# Fitting a nanobody to a DUF1844 protein

The surface covered by this nanobody belonged to a DUF1844 domain-containing protein from Cyclonatronum. It was largely hydrophobic, with leucines and methionines exposed along a helix, a tyrosine on a neighboring helix, and more leucines in the N-terminal loop.

Target sequence: MELPLKELPEEKKQMLLFMMLLQQYEKIALMNLGEIPNPVHNQKEVDLKAARFATDTINMLRSYTAGNLNEDTAAYLESLYSKVNGKLQELLRQEAQQKKDDAEPESANGTAGNV

Starting nanobody: QVQLQESGGGLVQAGGSLRLSCAASGNISGIKYMGWYRQAPGKERELVASIFLGILKIYADSVKGRFTISRDNAKNTVYLQMNSLKPEDTAVYYCAAGSSALLVLSTSGDDDDLYWGQGTQVTVSS

Residues are numbered sequentially along each chain, without an antibody numbering scheme. All structures and effects on binding were computed, and none was measured.

Initially, the binder's CDR2 loop lay across the target helices, while CDR3 reached from target Met20 to the N-terminal loop. Each variant was made by mutating the incumbent, the best binder so far.

## Phe52 to Gln, Thr107 to Leu

Binder Phe52 rested against target Leu16, Met19 and Gln23, and Thr107 against target Leu5. In predicted binding, the variant was severely impaired. It could not be placed reliably on the target. Losing an aromatic ring may have mattered, but neither mutation was tested alone.

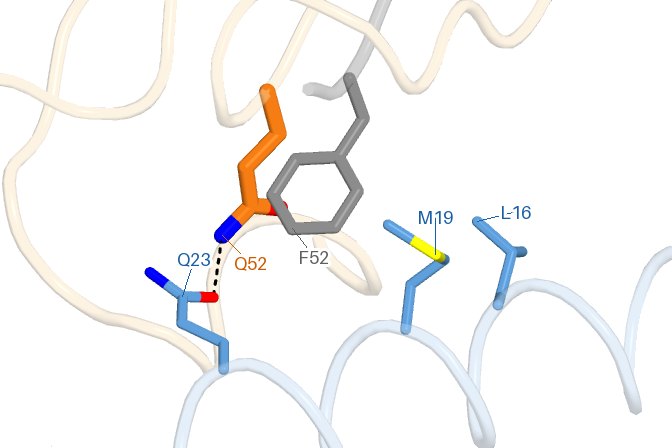
Phe52 to Gln near target Leu16, Met19 and Gln23, with the old side chain gray, the new one orange and target residues blue. The close-ups each come from a single predicted structure, whose polar contacts are dashed; the description keeps to bonds found in a majority of the models.

## Ile55 to Val, Thr107 to Ser

Ile55 touched target Met15, Met19, Asp72 and Tyr76, and Thr107 touched target Leu5. The prediction amounted to a neutral change, and the incumbent stayed. Val55 lost target Tyr76 and Ser107 had no steady partner, suggesting that those contacts contributed little here.

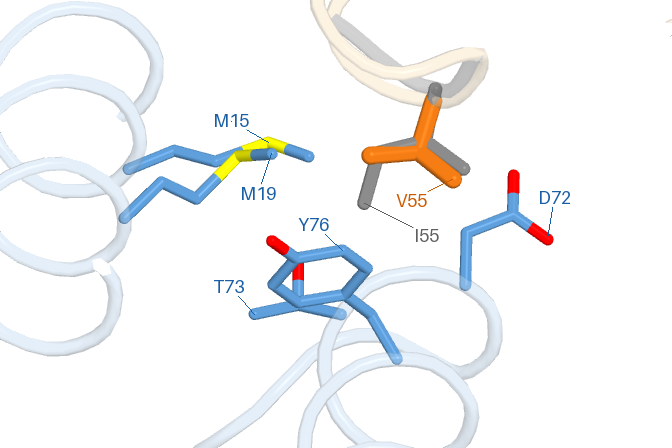
Ile55 to Val near target Met15, Met19, Asp72 and Tyr76.

## Ile55 to Tyr, Leu105 to Val

Ile55 bridged the target helices, while Leu105 met target Leu3, Leu5, Leu8 and Leu16. The pair appeared detrimental to predicted binding. No dependable pose emerged to show which mutation was responsible.

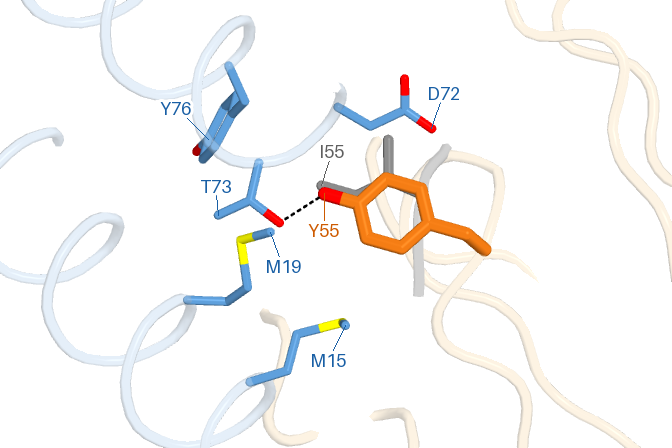
Ile55 to Tyr near target Met15, Met19, Asp72 and Tyr76.

## Ile55 to Val, Leu103 to Ala, Asp110 to Asn

Of these binder residues, only Ile55 steadily touched the target, across its helices. The change seemed to hurt modeled binding, and the pose became uncertain. Because Val55 had been tolerated earlier, the CDR3 mutations were the likelier cause, perhaps through loop shape.

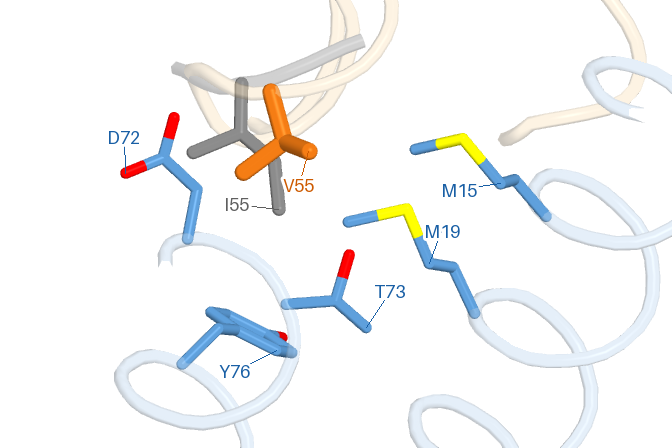
Ile55 to Val beside target Met19, Asp72 and Tyr76.

## Phe52 to Arg, Ile55 to Leu

Phe52 and Ile55 both leaned on target Met19 and its neighbors. Modeling suggested that the variant bound far more loosely than the incumbent. Its placement was unresolved, but burying a charged arginine against hydrophobic side chains would plausibly be costly.

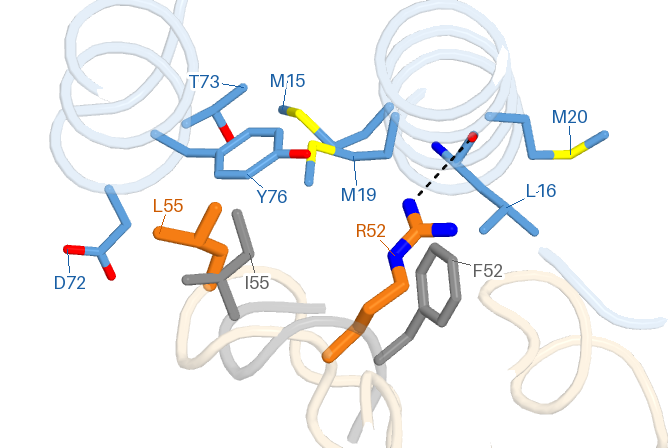
Phe52 to Arg and Ile55 to Leu near target Leu16, Met19 and Tyr76.

## Phe52 to Tyr, Ile55 to Tyr

Phe52 reached target Gln23 with a nonpolar ring, and Ile55 lay among target Met15, Met19, Asp72 and Tyr76. With both mutations applied, predicted binding was enhanced, and this variant became the incumbent.

Tyr52 kept target Leu16 and Met19 and added a hydrogen bond to target Gln23. Tyr55 settled against target Ala75 and Tyr76, and binder Ile58 gained target Lys12. Tyrosine combines a packing surface with a polar tip, which probably suited the rim of this patch, although the two contributions could not be separated.

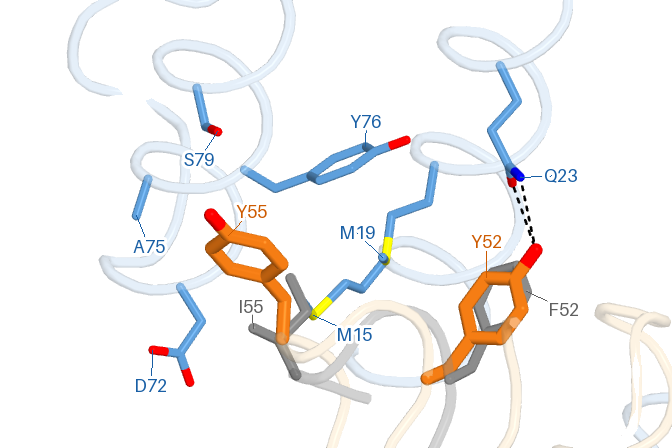
Phe52 to Tyr and Ile55 to Tyr near target Met19, Gln23, Ala75 and Tyr76.

## Leu53 to Ile, Leu105 to Val

Leu53 sat among target Met19, Gln23 and Tyr76, and Leu105 now touched target Leu5, Leu8 and Leu16. The computed result was a major setback, with no trustworthy pose. Both replacements branch close to the backbone, which may have strained packing in this arrangement.

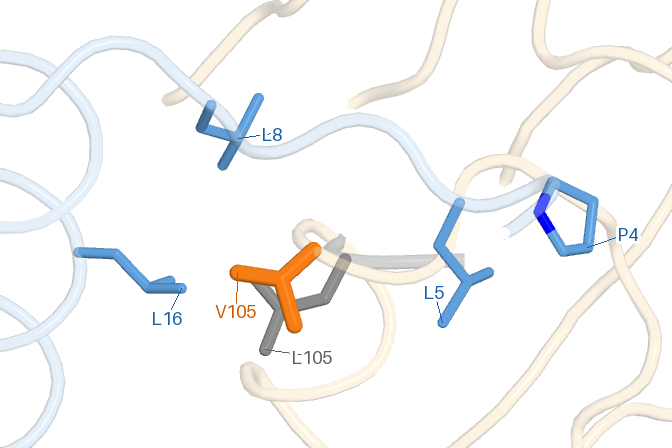
Leu105 to Val near target Leu5, Leu8 and Leu16.

## Leu53 to Ile, Leu102 to Arg

Leu53 spanned the target helices, whereas Leu102 had no steady target partner. These mutations appeared highly detrimental to predicted binding. The new contacts were uncertain, but a second loss involving Ile53 cast suspicion on it.

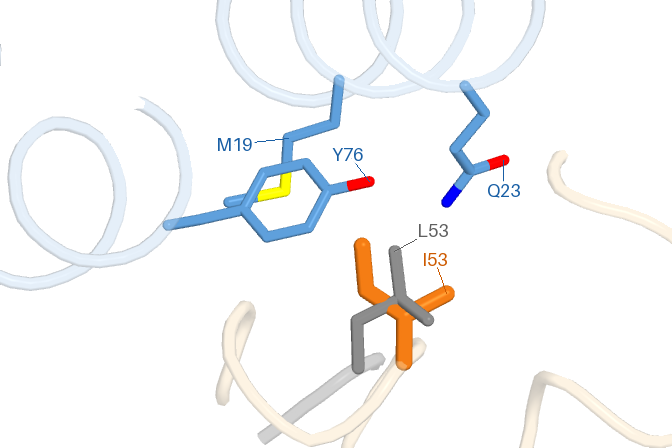
Leu53 to Ile near target Met19, Gln23 and Tyr76.

## Leu53 to Ile, Gly109 to Ser

Leu53 was mutated again, now with Gly109, which made no lasting target contact. The change seemed to hurt computed binding. Ile53 retained target Met19, Gln23 and Tyr76, but binder Tyr52 lost target Met19. The altered branching may have disturbed its neighbor, though Ser109 could also have contributed.

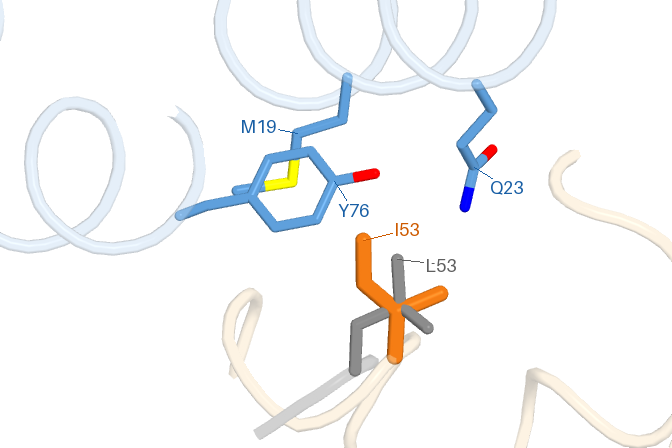
Leu53 to Ile beside target Met19, Gln23 and Tyr76.

## Leu53 to Ala, Thr107 to Ser

Leu53 held the same three partners, while Thr107 no longer touched the target steadily. The model suggested much looser binding than the incumbent's and gave no reliable pose. Ser107 had been tolerated before, so alanine was probably too small to replace Leu53.

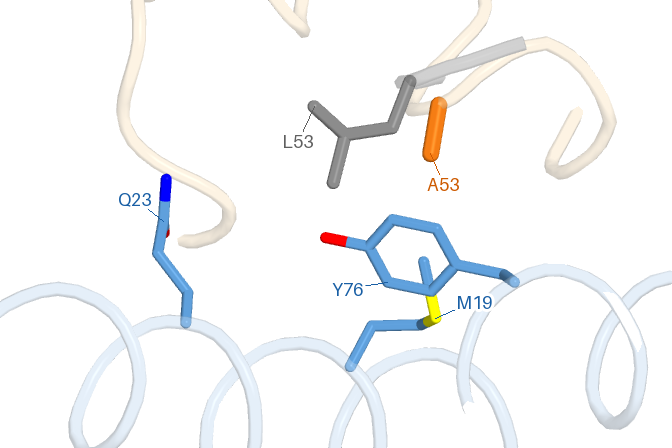
Leu53 to Ala near target Met19, Gln23 and Tyr76.

## Tyr52 to Asn, Leu105 to Trp

Tyr52 covered target Leu16 and Met19 and hydrogen-bonded to target Gln23, while Leu105 nestled among target leucines. With these mutations, expected binding was greatly reduced. No clear pose remained. Asparagine may have left a gap, or tryptophan may have crowded its site.

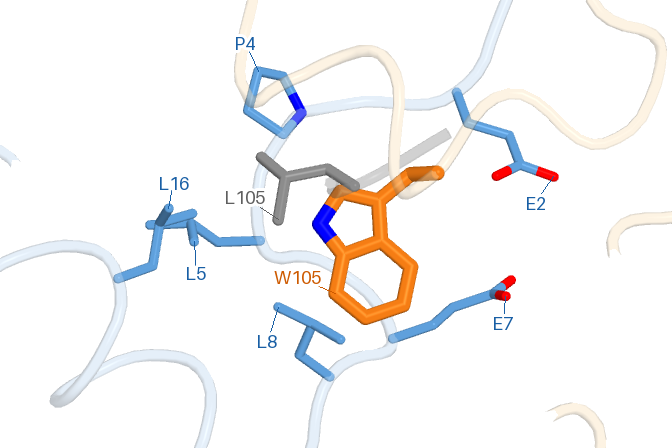
Leu105 to Trp, overlaid on the earlier pose, near target Leu5, Leu8 and Leu16.

## Leu102 to Arg, Leu103 to Ala, Leu105 to Val

Among these CDR3 leucines, only Leu105 had steady partners, target Leu5, Leu8 and Leu16. In predicted binding, the variant was greatly improved, and it became the incumbent.

The pose shifted. Val105 met target Lys13, Leu16 and Leu17, Arg102 lay against target Met20, and Ala103 grazed target Leu5. In the binder's framework, Tyr37 and Arg45 gained target Leu5, and Glu44 gained target Lys6. Binder Lys57 lost its backbone hydrogen bond to target Lys12.

Smaller side chains may have let CDR3 settle on the helix, leaving the target's loop to the framework. Each mutation had previously appeared in a losing variant, so the benefit probably depended on context.

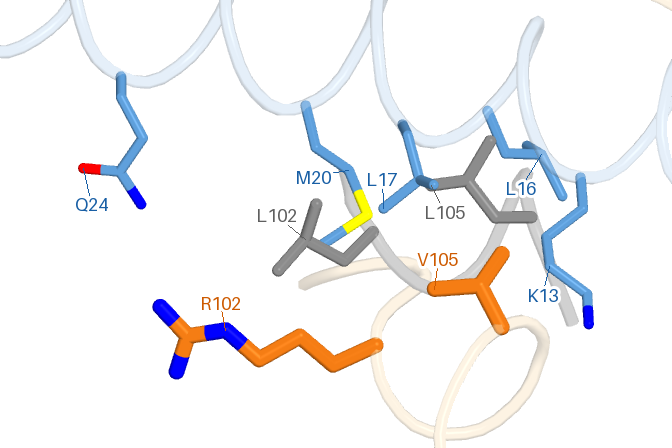
Leu105 to Val and Leu102 to Arg near target Lys13, Leu16, Leu17 and Met20, with the old binder overlaid on the new pose.

## Tyr52 to Phe, Arg102 to Lys

Tyr52 now covered target Leu16, Met19 and Met20, without its earlier hydrogen bond, and Arg102 touched target Met20. The mutations appeared inconsequential for predicted binding and were not kept. Phe52 preserved the ring's contacts, suggesting that the hydroxyl was dispensable in this pose. Lys102 only brushed target Met20.

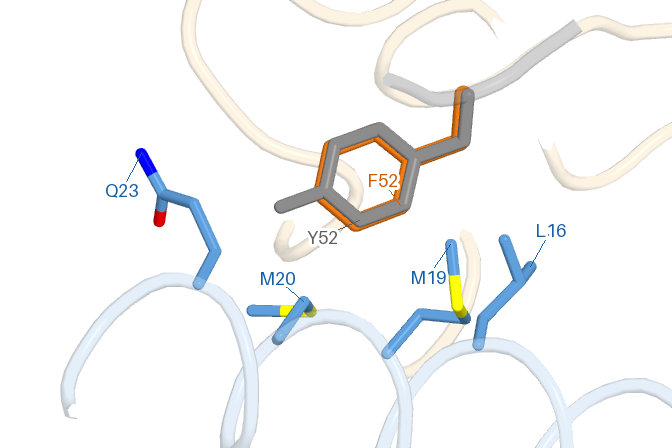
Tyr52 to Phe near target Leu16, Met19 and Met20.

## Tyr52 to Asp, Tyr55 to Phe, Leu56 to Ile

Tyr52 and Leu56 shared target Leu16 and Met19, while Tyr55 lay along target Ala75 and Tyr76 and hydrogen-bonded to target Ser79. The change seemed to hurt modeled binding badly, leaving no credible pose. A carboxylate on the hydrophobic patch was a likely cause, though it was not isolated.

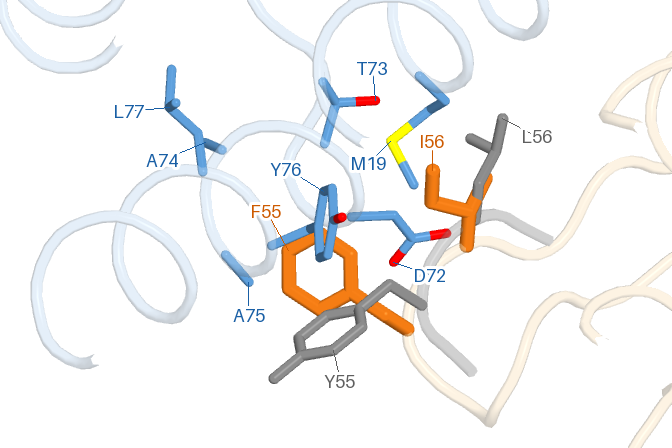
Tyr55 to Phe and Leu56 to Ile, overlaid on the earlier pose, near target Met19, Ala75 and Tyr76.

## Tyr55 to Leu, Ile58 to Leu, Leu114 to Ile

Tyr55 contacted target Ala75, Tyr76 and Ser79, Ile58 met target Lys12 and Leu16, and Leu114 grazed target Leu5. The modeled complex suggested looser binding than the incumbent's. Leu55 kept only target Tyr76, Leu58 met target Met15 and Leu16, and Ile114 had no steady partner. Binder Val104 also lost target Leu8 and Leu16. Reduced packing and the missing hydrogen bond to target Ser79 may both have mattered.

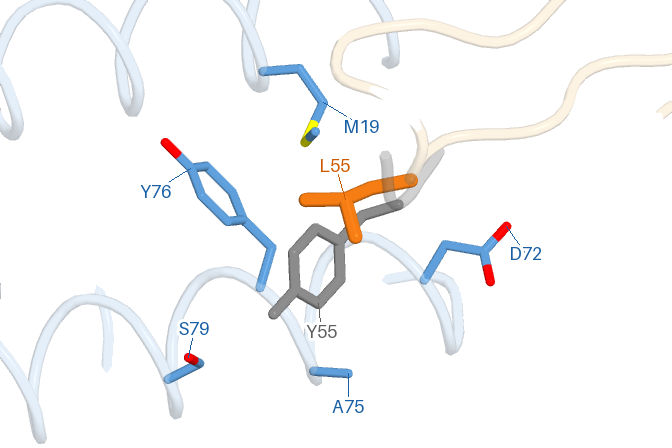
Tyr55 to Leu near target Ala75, Tyr76 and Ser79.

## Arg102 to Tyr, Val105 to Leu

Arg102 rested on target Met20, and Val105 on target Lys13, Leu16 and Leu17. With both replaced, predicted binding was sharply reduced. Tyr102 still reached target Met20, but Leu105 retained only target Leu16. The shifted pose may have suited the shorter valine, although an effect of Tyr102 could not be excluded.

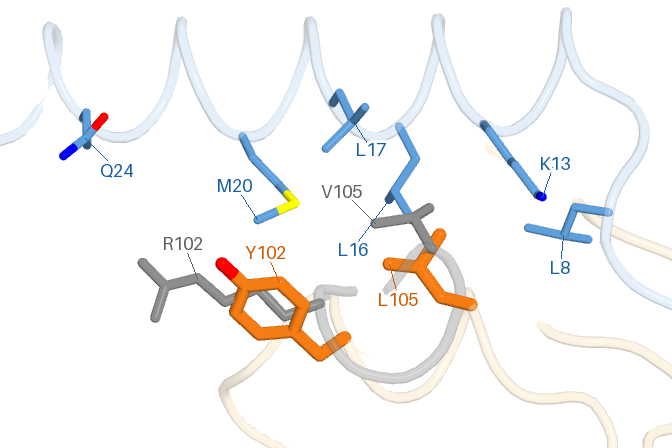
Val105 to Leu and Arg102 to Tyr near target Lys13, Leu16, Leu17 and Met20.

## Tyr52 to Phe, Lys57 to Thr, Arg102 to Leu

Tyr52 and Arg102 shared target Met20, and the Lys57 backbone hydrogen-bonded to target Asp72. In computed binding, the variant was severely impaired, and no reliable contacts remained to explain why. The earlier tolerance of Phe52 pointed toward Thr57, Leu102 or both.

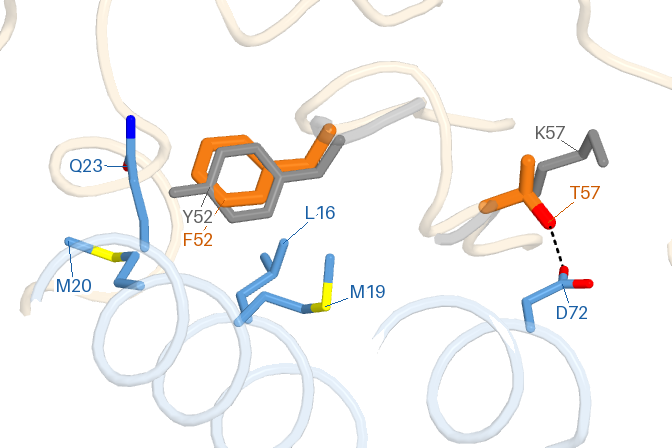
Tyr52 to Phe and Lys57 to Thr near target Leu16, Met19, Met20 and Asp72.

## What the target asked of a binder

The best design carried Phe52 to Tyr, Ile55 to Tyr, Leu102 to Arg, Leu103 to Ala and Leu105 to Val. It was predicted to bind far better than the start, with moderate confidence in its interface.

Final nanobody: QVQLQESGGGLVQAGGSLRLSCAASGNISGIKYMGWYRQAPGKERELVASIYLGYLKIYADSVKGRFTISRDNAKNTVYLQMNSLKPEDTAVYYCAAGSSARAVVSTSGDDDDLYWGQGTQVTVSS

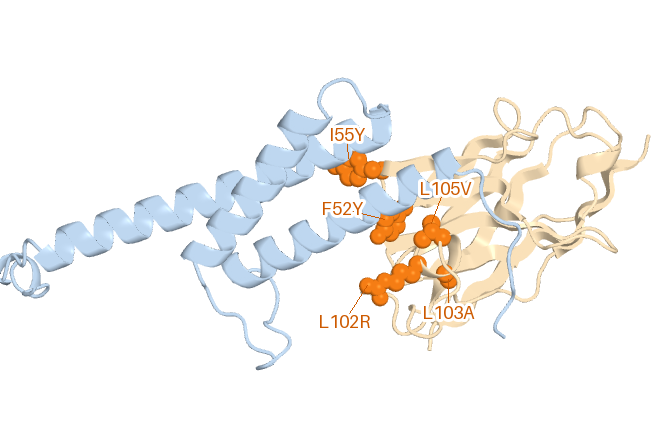
The final complex, with the target pale blue, the binder pale orange and the mutated side chains as orange spheres.

The predictions favored hydrophobic cover over target Leu16, Met19 and Met20. In the binder's CDR2, that meant an aromatic ring at 52, flanked by leucines at 53 and 56, with Tyr55 reaching target Tyr76 and Ser79. In CDR3, they favored a long basic residue at 102 together with small Ala103 and compact Val105, in a pose where the framework held the target's N-terminal loop.

They disfavored variants with nonaromatic polar or charged residues at 52, isoleucine or alanine at 53, or, after the pose shifted, leucine at 55 or 105. Because every variant combined mutations, these preferences were inferred from combinations and could change with the neighboring residues.